Scientist: An arginine on one of the target's loops stands right beside a patch of nonpolar side chains. I'd like to understand how a minibinder handles such a site. The target is a cyclic nucleotide-binding domain-containing protein from Nocardioidaceae: MRLHPQNKKIRMLRALPLFADCKTRELAEVAAIADEIQLPAGRVMARENAEGGEFIVIAEGTAEVTAEVQHGDQSIADLGPGDFFGEIALVTGRRRNATVVATSPVRALVIEGHAFLSLLEHSPRIRARVETAVAERLARAS

The starting binder has 64 residues: MEEEEKKKRIRKLKREILKLVKKVKPNPEEVEKFKEKLKKSKSFEDLIKIFRLLLEKYKNIYIY

Modelled complex:
Amino acid sequence: MRLHPQNKKIRMLRALPLFADCKTRELAEVAAIADEIQLPAGRVMARENAEGGEFIVIAEGTAEVTAEVQHGDQSIADLGPGDFFGEIALVTGRRRNATVVATSPVRALVIEGHAFLSLLEHSPRIRARVETAVAERLARAS
Amino acid sequence: MEEEEKKKRIRKLKREILKLVKKVKPNPEEVEKFKEKLKKSKSFEDLIKIFRLLLEKYKNIYIY
């Protein structure tokens, strides 16, 4: 029996901590707006000072967050499977001030920013999870 | 029950924003101004507006 492409994506979403408690209908909504991508090591996934953007969830692989400072780049964080980014820039409307670069081959889910914000307006469980994640990210911002 | 969970998330976000305010080492008067803004906030949107003010003023807060 061949699985529907959306069903495969739903399985991937359910395996990610951000979506683990979502109901099937909520996951189908996310699957409809999310694109799966594969990127090689070294690919810039989000660039410092860029406007607009995407919400990105890492399913496999690793990435590094860096920021340009007075004497080169500073490493801010390391990201791995289950981690995501872009949500703070999107909910605040502020430009990113750090760059995310793949440090291994990466499989990720990408949601366009307007679609992400619309998702938060219409999906209370996903909204609640993102609100919690923002608080956790702020706890780490120092 | 859902309202109680939302209030809990709001309280948590307030605490984290206040910690961040203190970490960027503003003067005591500025700390009190942010405390008053946080006290009046009742929604995630209110708190994000306060966080945006921090981002505008303090460049050592990284977002990605």

Colleague: That arginine is target R94, which faces the binder's third helix. The structures are models, so every effect on binding is a prediction rather than a measurement. Each mutant is compared with the reference, the best design up to that point.

Scientist: What happens with L13P, F44I and F51Y together? Binder L13 touches target A135, F44 lies against target E131 and V134, and F51 against target I88, T92 and L138.

Colleague: Predicted affinity decreases sharply, and no reliable bound structure emerges. Proline could disrupt the first helix, and tyrosine brings a hydroxyl into largely nonpolar surroundings, but the three effects can't be separated.

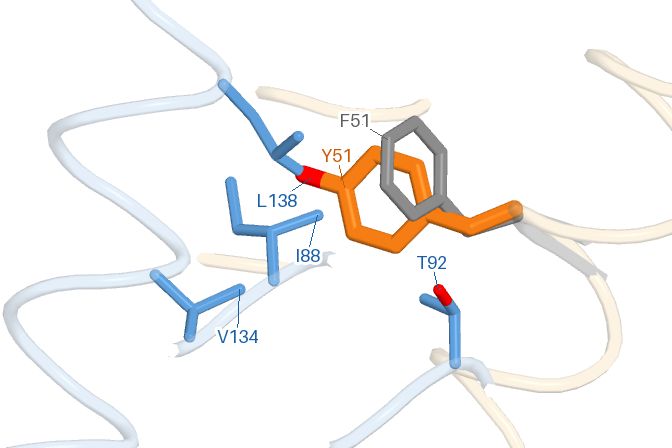
F51Y is overlaid on the earlier pose near target I88, T92, V134 and L138, with the old side chain gray, the new one orange and target residues blue. In every panel, a dashed line is a polar contact in that particular model; the description keeps to bonds found in a majority of the models.

Scientist: How about K25T, N60D and Y62K? Of these binder loop residues, only Y62 makes steady contact, with target A67 and I76.

Colleague: The combination is expected to help and becomes the reference. K62 touches the same pair, while T25 and D60 make no lasting contact. Binder R52 gains a hydrogen bond to the target's T92 backbone, the binder's K59 backbone bonds to target N97, and binder I63 reaches target A89. The binder's tail may settle better, though no single mutation can take the credit.

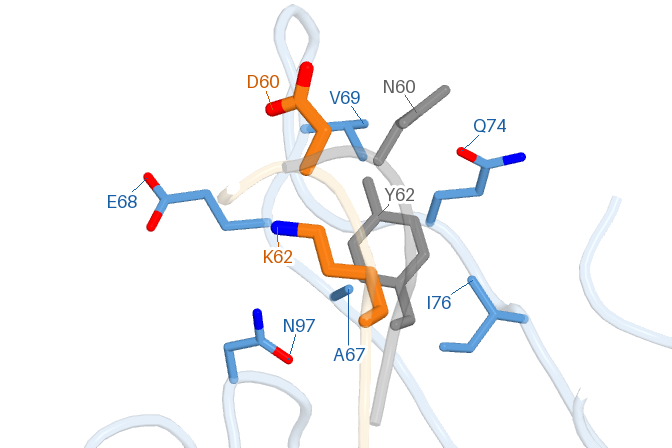
Y62K and N60D are shown with target A67, E68, V69, Q74, I76 and N97.

Scientist: In the binder's first helix, E16 rests on target A139. What does E16K do?

Colleague: It is expected to hurt. Lysine touches more of the target, spanning A135, L138 and A139, but both of those newly gained hydrogen bonds disappear. Reversing the charge may shift how the binder sits.

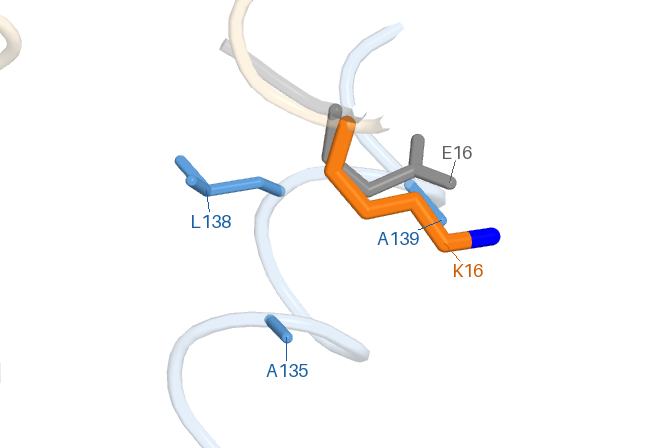
E16K is shown beside target A135, L138 and A139.

Scientist: And E16D, keeping the charge at that same contact with target A139?

Colleague: Here the decrease in predicted affinity is large. Aspartate still touches A139, but binder K12 leaves target A135 and binder L55 leaves target T92. Aspartate is shorter and less favorable in helices, which may contribute, although the contacts don't explain so steep a drop.

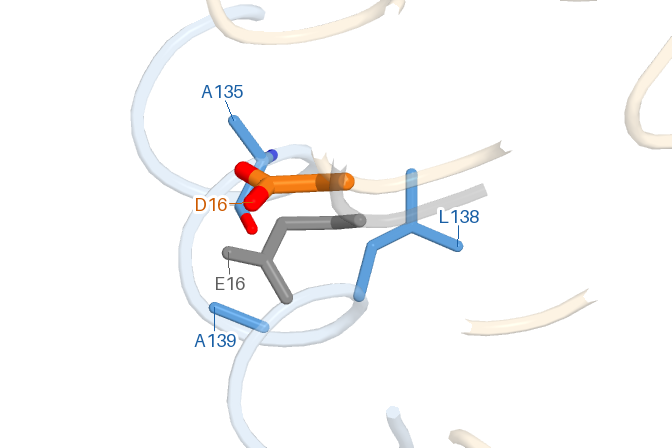
E16D is shown beside target A135, L138 and A139.

Scientist: Take L20P, F51D and I61N. Binder L20 grazes target L138, F51 covers target I88, T92 and L138, and the I61 backbone bonds to target N97.

Colleague: This mutant is expected to hurt badly, and its placement on the target is uncertain. A proline within a helix and a charge against nonpolar side chains are both plausible causes.

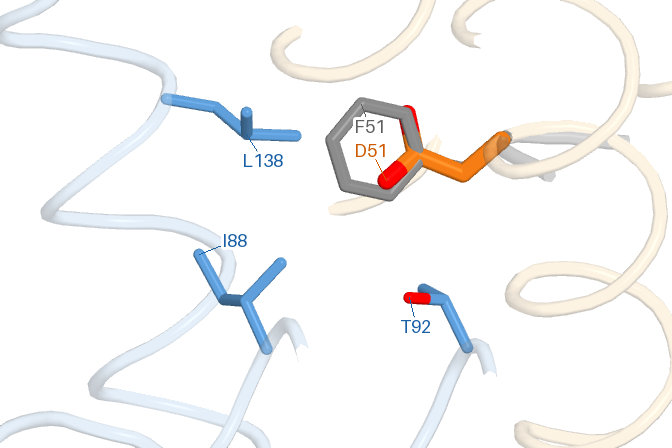
F51D is overlaid on the earlier pose near target I88, T92 and L138.

Scientist: What about F51N alone, replacing the ring that covers target I88, T92 and L138?

Colleague: Predicted affinity decreases steeply, with no dependable bound pose. This time one position is responsible. An amide there would probably give up water without finding good hydrogen bond partners.

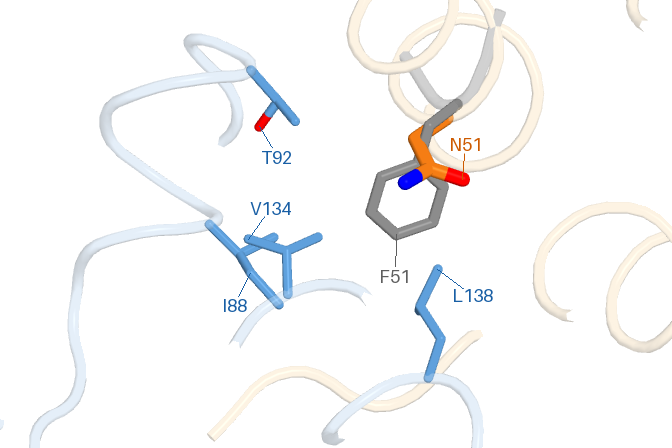
F51N is overlaid on the earlier pose near target I88, T92, V134 and L138.

Scientist: Consider R52M, E56L and K62R. Binder R52 bonds to the target's T92 backbone and leans on target R94, E56 forms a salt bridge with that arginine, and K62 touches target A67 and I76.

Colleague: Together they are expected to hurt greatly, leaving no trustworthy complex. Methionine and leucine can't reproduce those polar interactions around target R94. That is a likely reason, but K62R could contribute too.

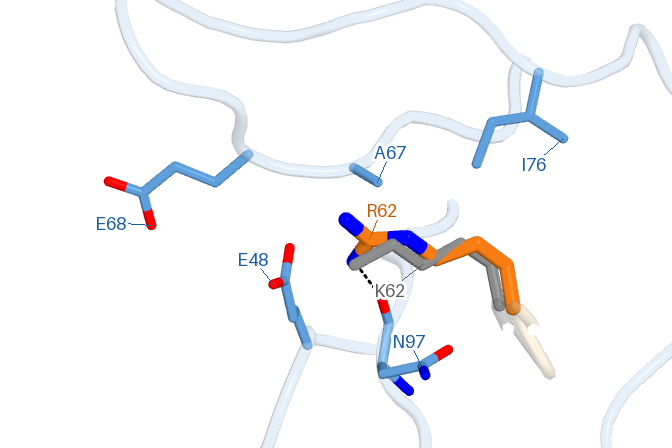
K62R is shown with target E48, A67, E68, I76 and N97.

Scientist: What of K23G, F44K and K59Q? Binder K23 bonds to the target's A141 backbone and touches S142. F44 lies on target E131 and V134, while K59 sits near the like charge of target R94 and bonds through its backbone to N97.

Colleague: There is a large decrease in predicted affinity, and the binder finds no convincing position. Glycine may loosen the first helix, and lysine may be a poor substitute for a ring against target V134. Neither is tested separately.

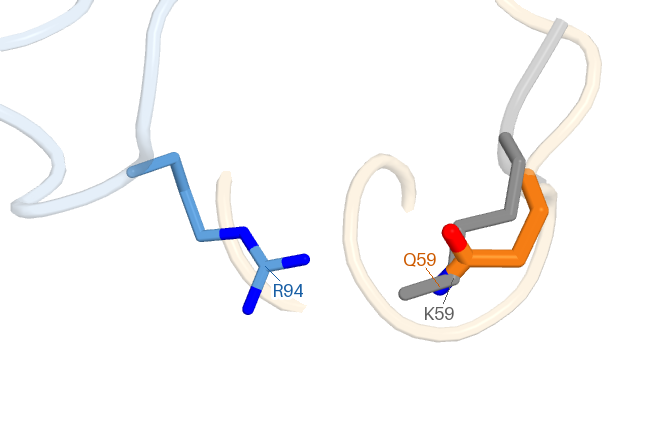
K59Q is overlaid on the earlier pose near target R94.

Scientist: Suppose we combine R9S, L13M and K62Y. Binder R9 forms a salt bridge with target E131 and touches A128 and T132. L13 meets target A135, and K62 meets target A67 and I76.

Colleague: That is expected to hurt. M13 adds target L138 and Y62 adds a backbone bond to target A141, but S9 only brushes the target helix. Losing the salt bridge may outweigh the gains, though binder K23 also loses its hydrogen bond.

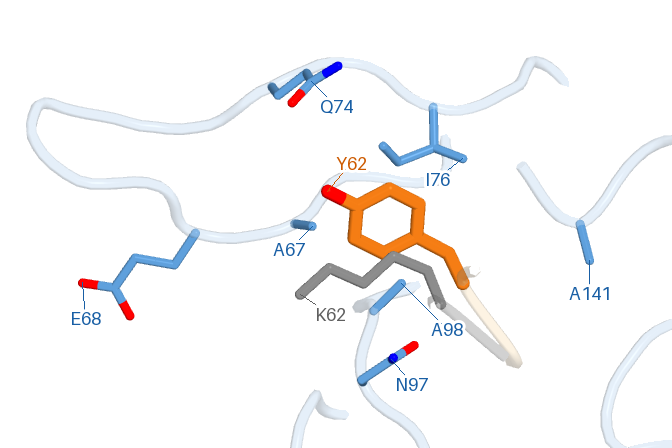
K62Y is shown with target A67, E68, Q74, I76, N97, A98 and A141.

Scientist: And K59L by itself? That binder lysine is close to target R94, with its backbone bonded to target N97.

Colleague: Predicted affinity decreases dramatically, and no bound arrangement is credible. The contacts don't explain it, since leucine removes a possible repulsion and could make the same backbone bond.

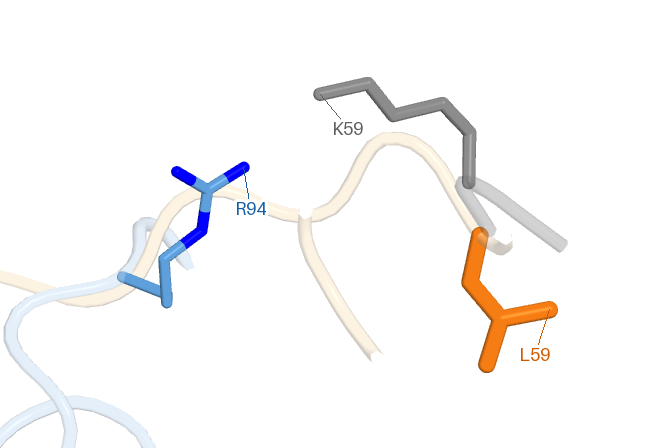
K59L is overlaid on the earlier pose near target R94.

Scientist: How do K23R, K49E and E56D fare? Binder K23 contacts target A141 and S142, K49 has no steady partner, and E56 both touches target R94 and pairs with its charge.

Colleague: Predicted affinity increases, so all three enter the reference. R23 touches target S142, E49 remains unengaged, and D56 keeps the salt bridge. Binder R52 adds a hydrogen bond to the target's V91 backbone, while K59 loses its N97 bond and moves away from R94. A more negative third helix may suit that arginine, but the individual contributions are unknown.

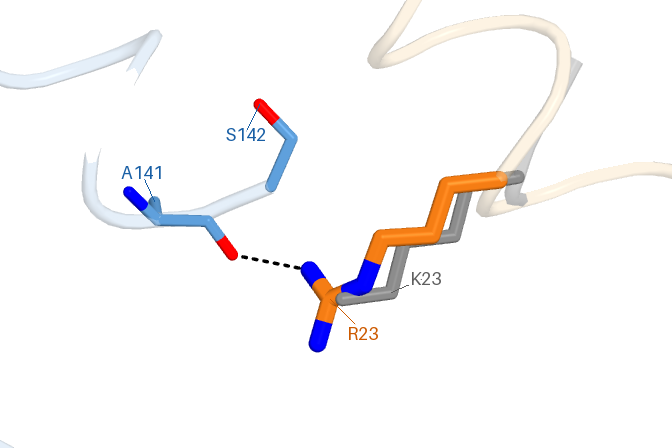
K23R is shown beside target A141 and S142.

Scientist: Then R9I, E16H and I63T? Binder R9 touches target A128 and pairs with E131, and E16 now rests on target L138 and A139. I63 touches target I88, A89, R94 and R95, with backbone bonds to N97 and A98.

Colleague: The set is expected to hurt. H16 keeps the same neighbors, but I9 can't form the salt bridge. T63 retains the backbone bonds while packing only against target I88. Either loss could account for the result.

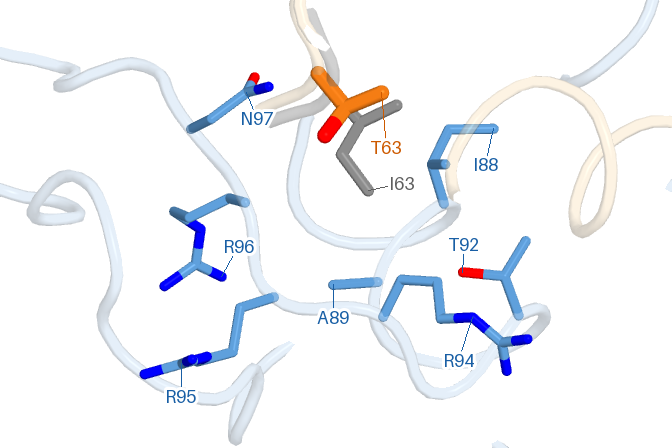
I63T is shown with target I88, A89, T92, R94, R95, R96 and N97.

Scientist: Binder K59 now just skims target N97. What does K59P do?

Colleague: Predicted affinity is essentially unchanged, and the reference stays. Proline makes no steady contact, so lysine seems dispensable here. The leucine mutant came from an earlier reference, which makes the two hard to compare.

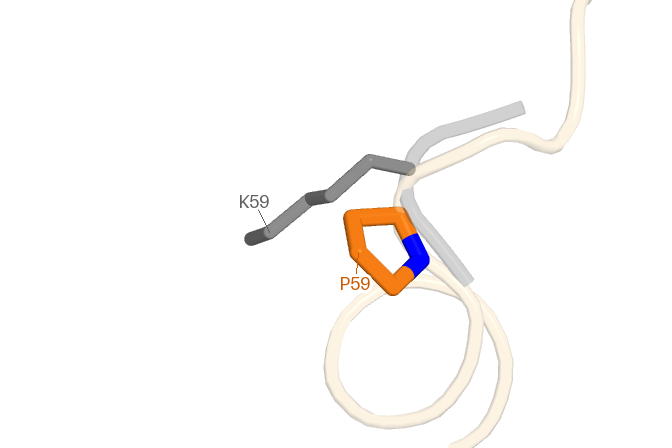
K59P is shown with no target residue close enough to draw.

Scientist: What about F51V, at the binder position covering target I88, T92 and L138?

Colleague: It is expected to help and is carried forward. Valine keeps only target L138, while binder L20 gains target A141 and the tail sheds some contacts. Given the asparagine result, I infer that this position needs nonpolar character more than bulk. A smaller side chain may let the helices settle more comfortably.

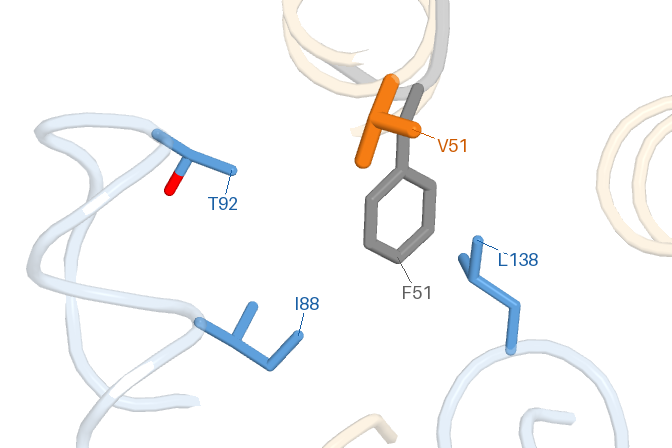
F51V is shown with target I88, T92 and L138.

Scientist: One helical turn away, binder I48 lies on target V91 and T92. How does I48M compare?

Colleague: Predicted affinity increases, making this the new reference. Methionine keeps both contacts and reaches target V134. Binder F44 gains target V91 and V51 gains target T92, although R52 loses its hydrogen bonds to the target backbone. The longer, flexible side chain probably fills the nonpolar patch well enough to compensate.

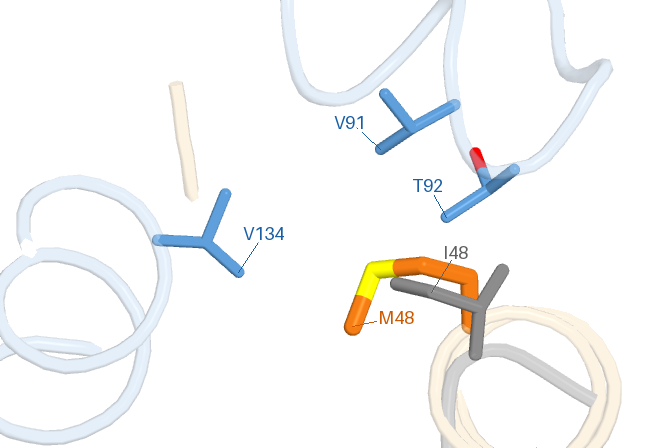
I48M is shown with target V91, T92 and V134.

Scientist: On this reference, binder E16 rests on target A135 and A139. What does E16D do here?

Colleague: It is expected to hurt, though less severely than before. Aspartate makes only glancing contact with target A135, L138 and A139. Glutamate's extra reach seems useful, although the lysine result suggests length alone isn't enough.

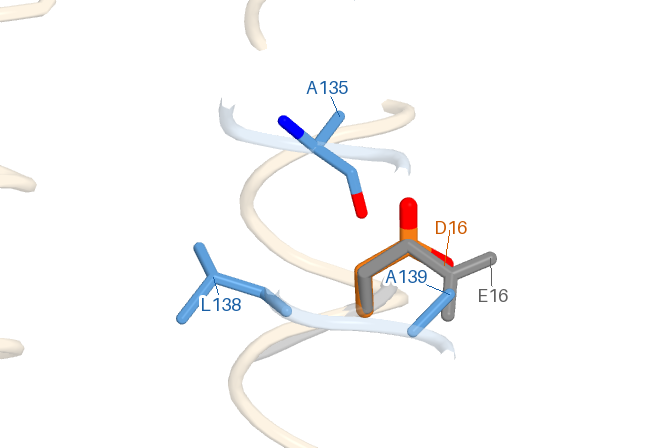
E16D is shown beside target A135, L138 and A139.

Scientist: Which design comes out best overall?

Colleague: The one carrying K23R, K25T, I48M, K49E, F51V, E56D, N60D and Y62K. Its predicted affinity is far above that of the start, and its interface is modeled with confidence. Its sequence is: MEEEEKKKRIRKLKREILKLVKRVTPNPEEVEKFKEKLKKSKSFEDLMEIVRLLLDKYKDIKIY

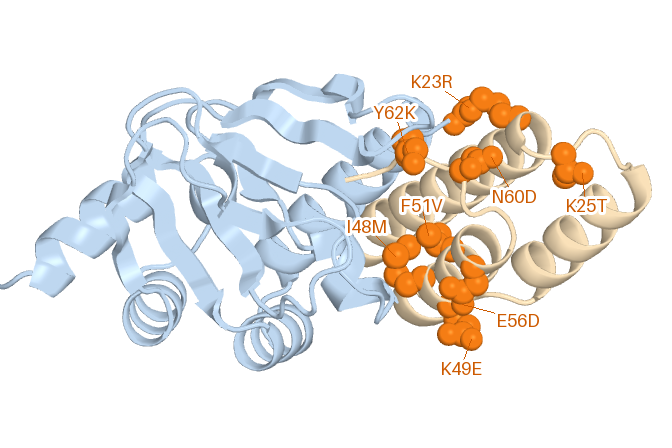
The final complex shows the target in pale blue and the binder in pale orange, with side chains that differ from the start as orange spheres.

Scientist: So what does this target want from a binder?

Colleague: The predictions favor a nonpolar center over target V91, T92, V134 and L138, supplied by binder F44, a flexible M48 and a compact V51. Around it, they favor complementary charges: binder R9 with target E131, E45 with target R127, and D56 with target R94. Binder E16 suits target A135 and A139, and R23 bonds to the target backbone at L138, A139 and A141.

In the tail, binder I63 packs against target I88 and L138, and Y64 against target V65, I76 and L79, though Y64 is never varied.

The clearest things to avoid are a polar residue like asparagine at binder position 51, aspartate or lysine at 16, and leucine at 59. Prolines in the first helix and lost salt bridges also look unfavorable, but that evidence comes only from combined mutations.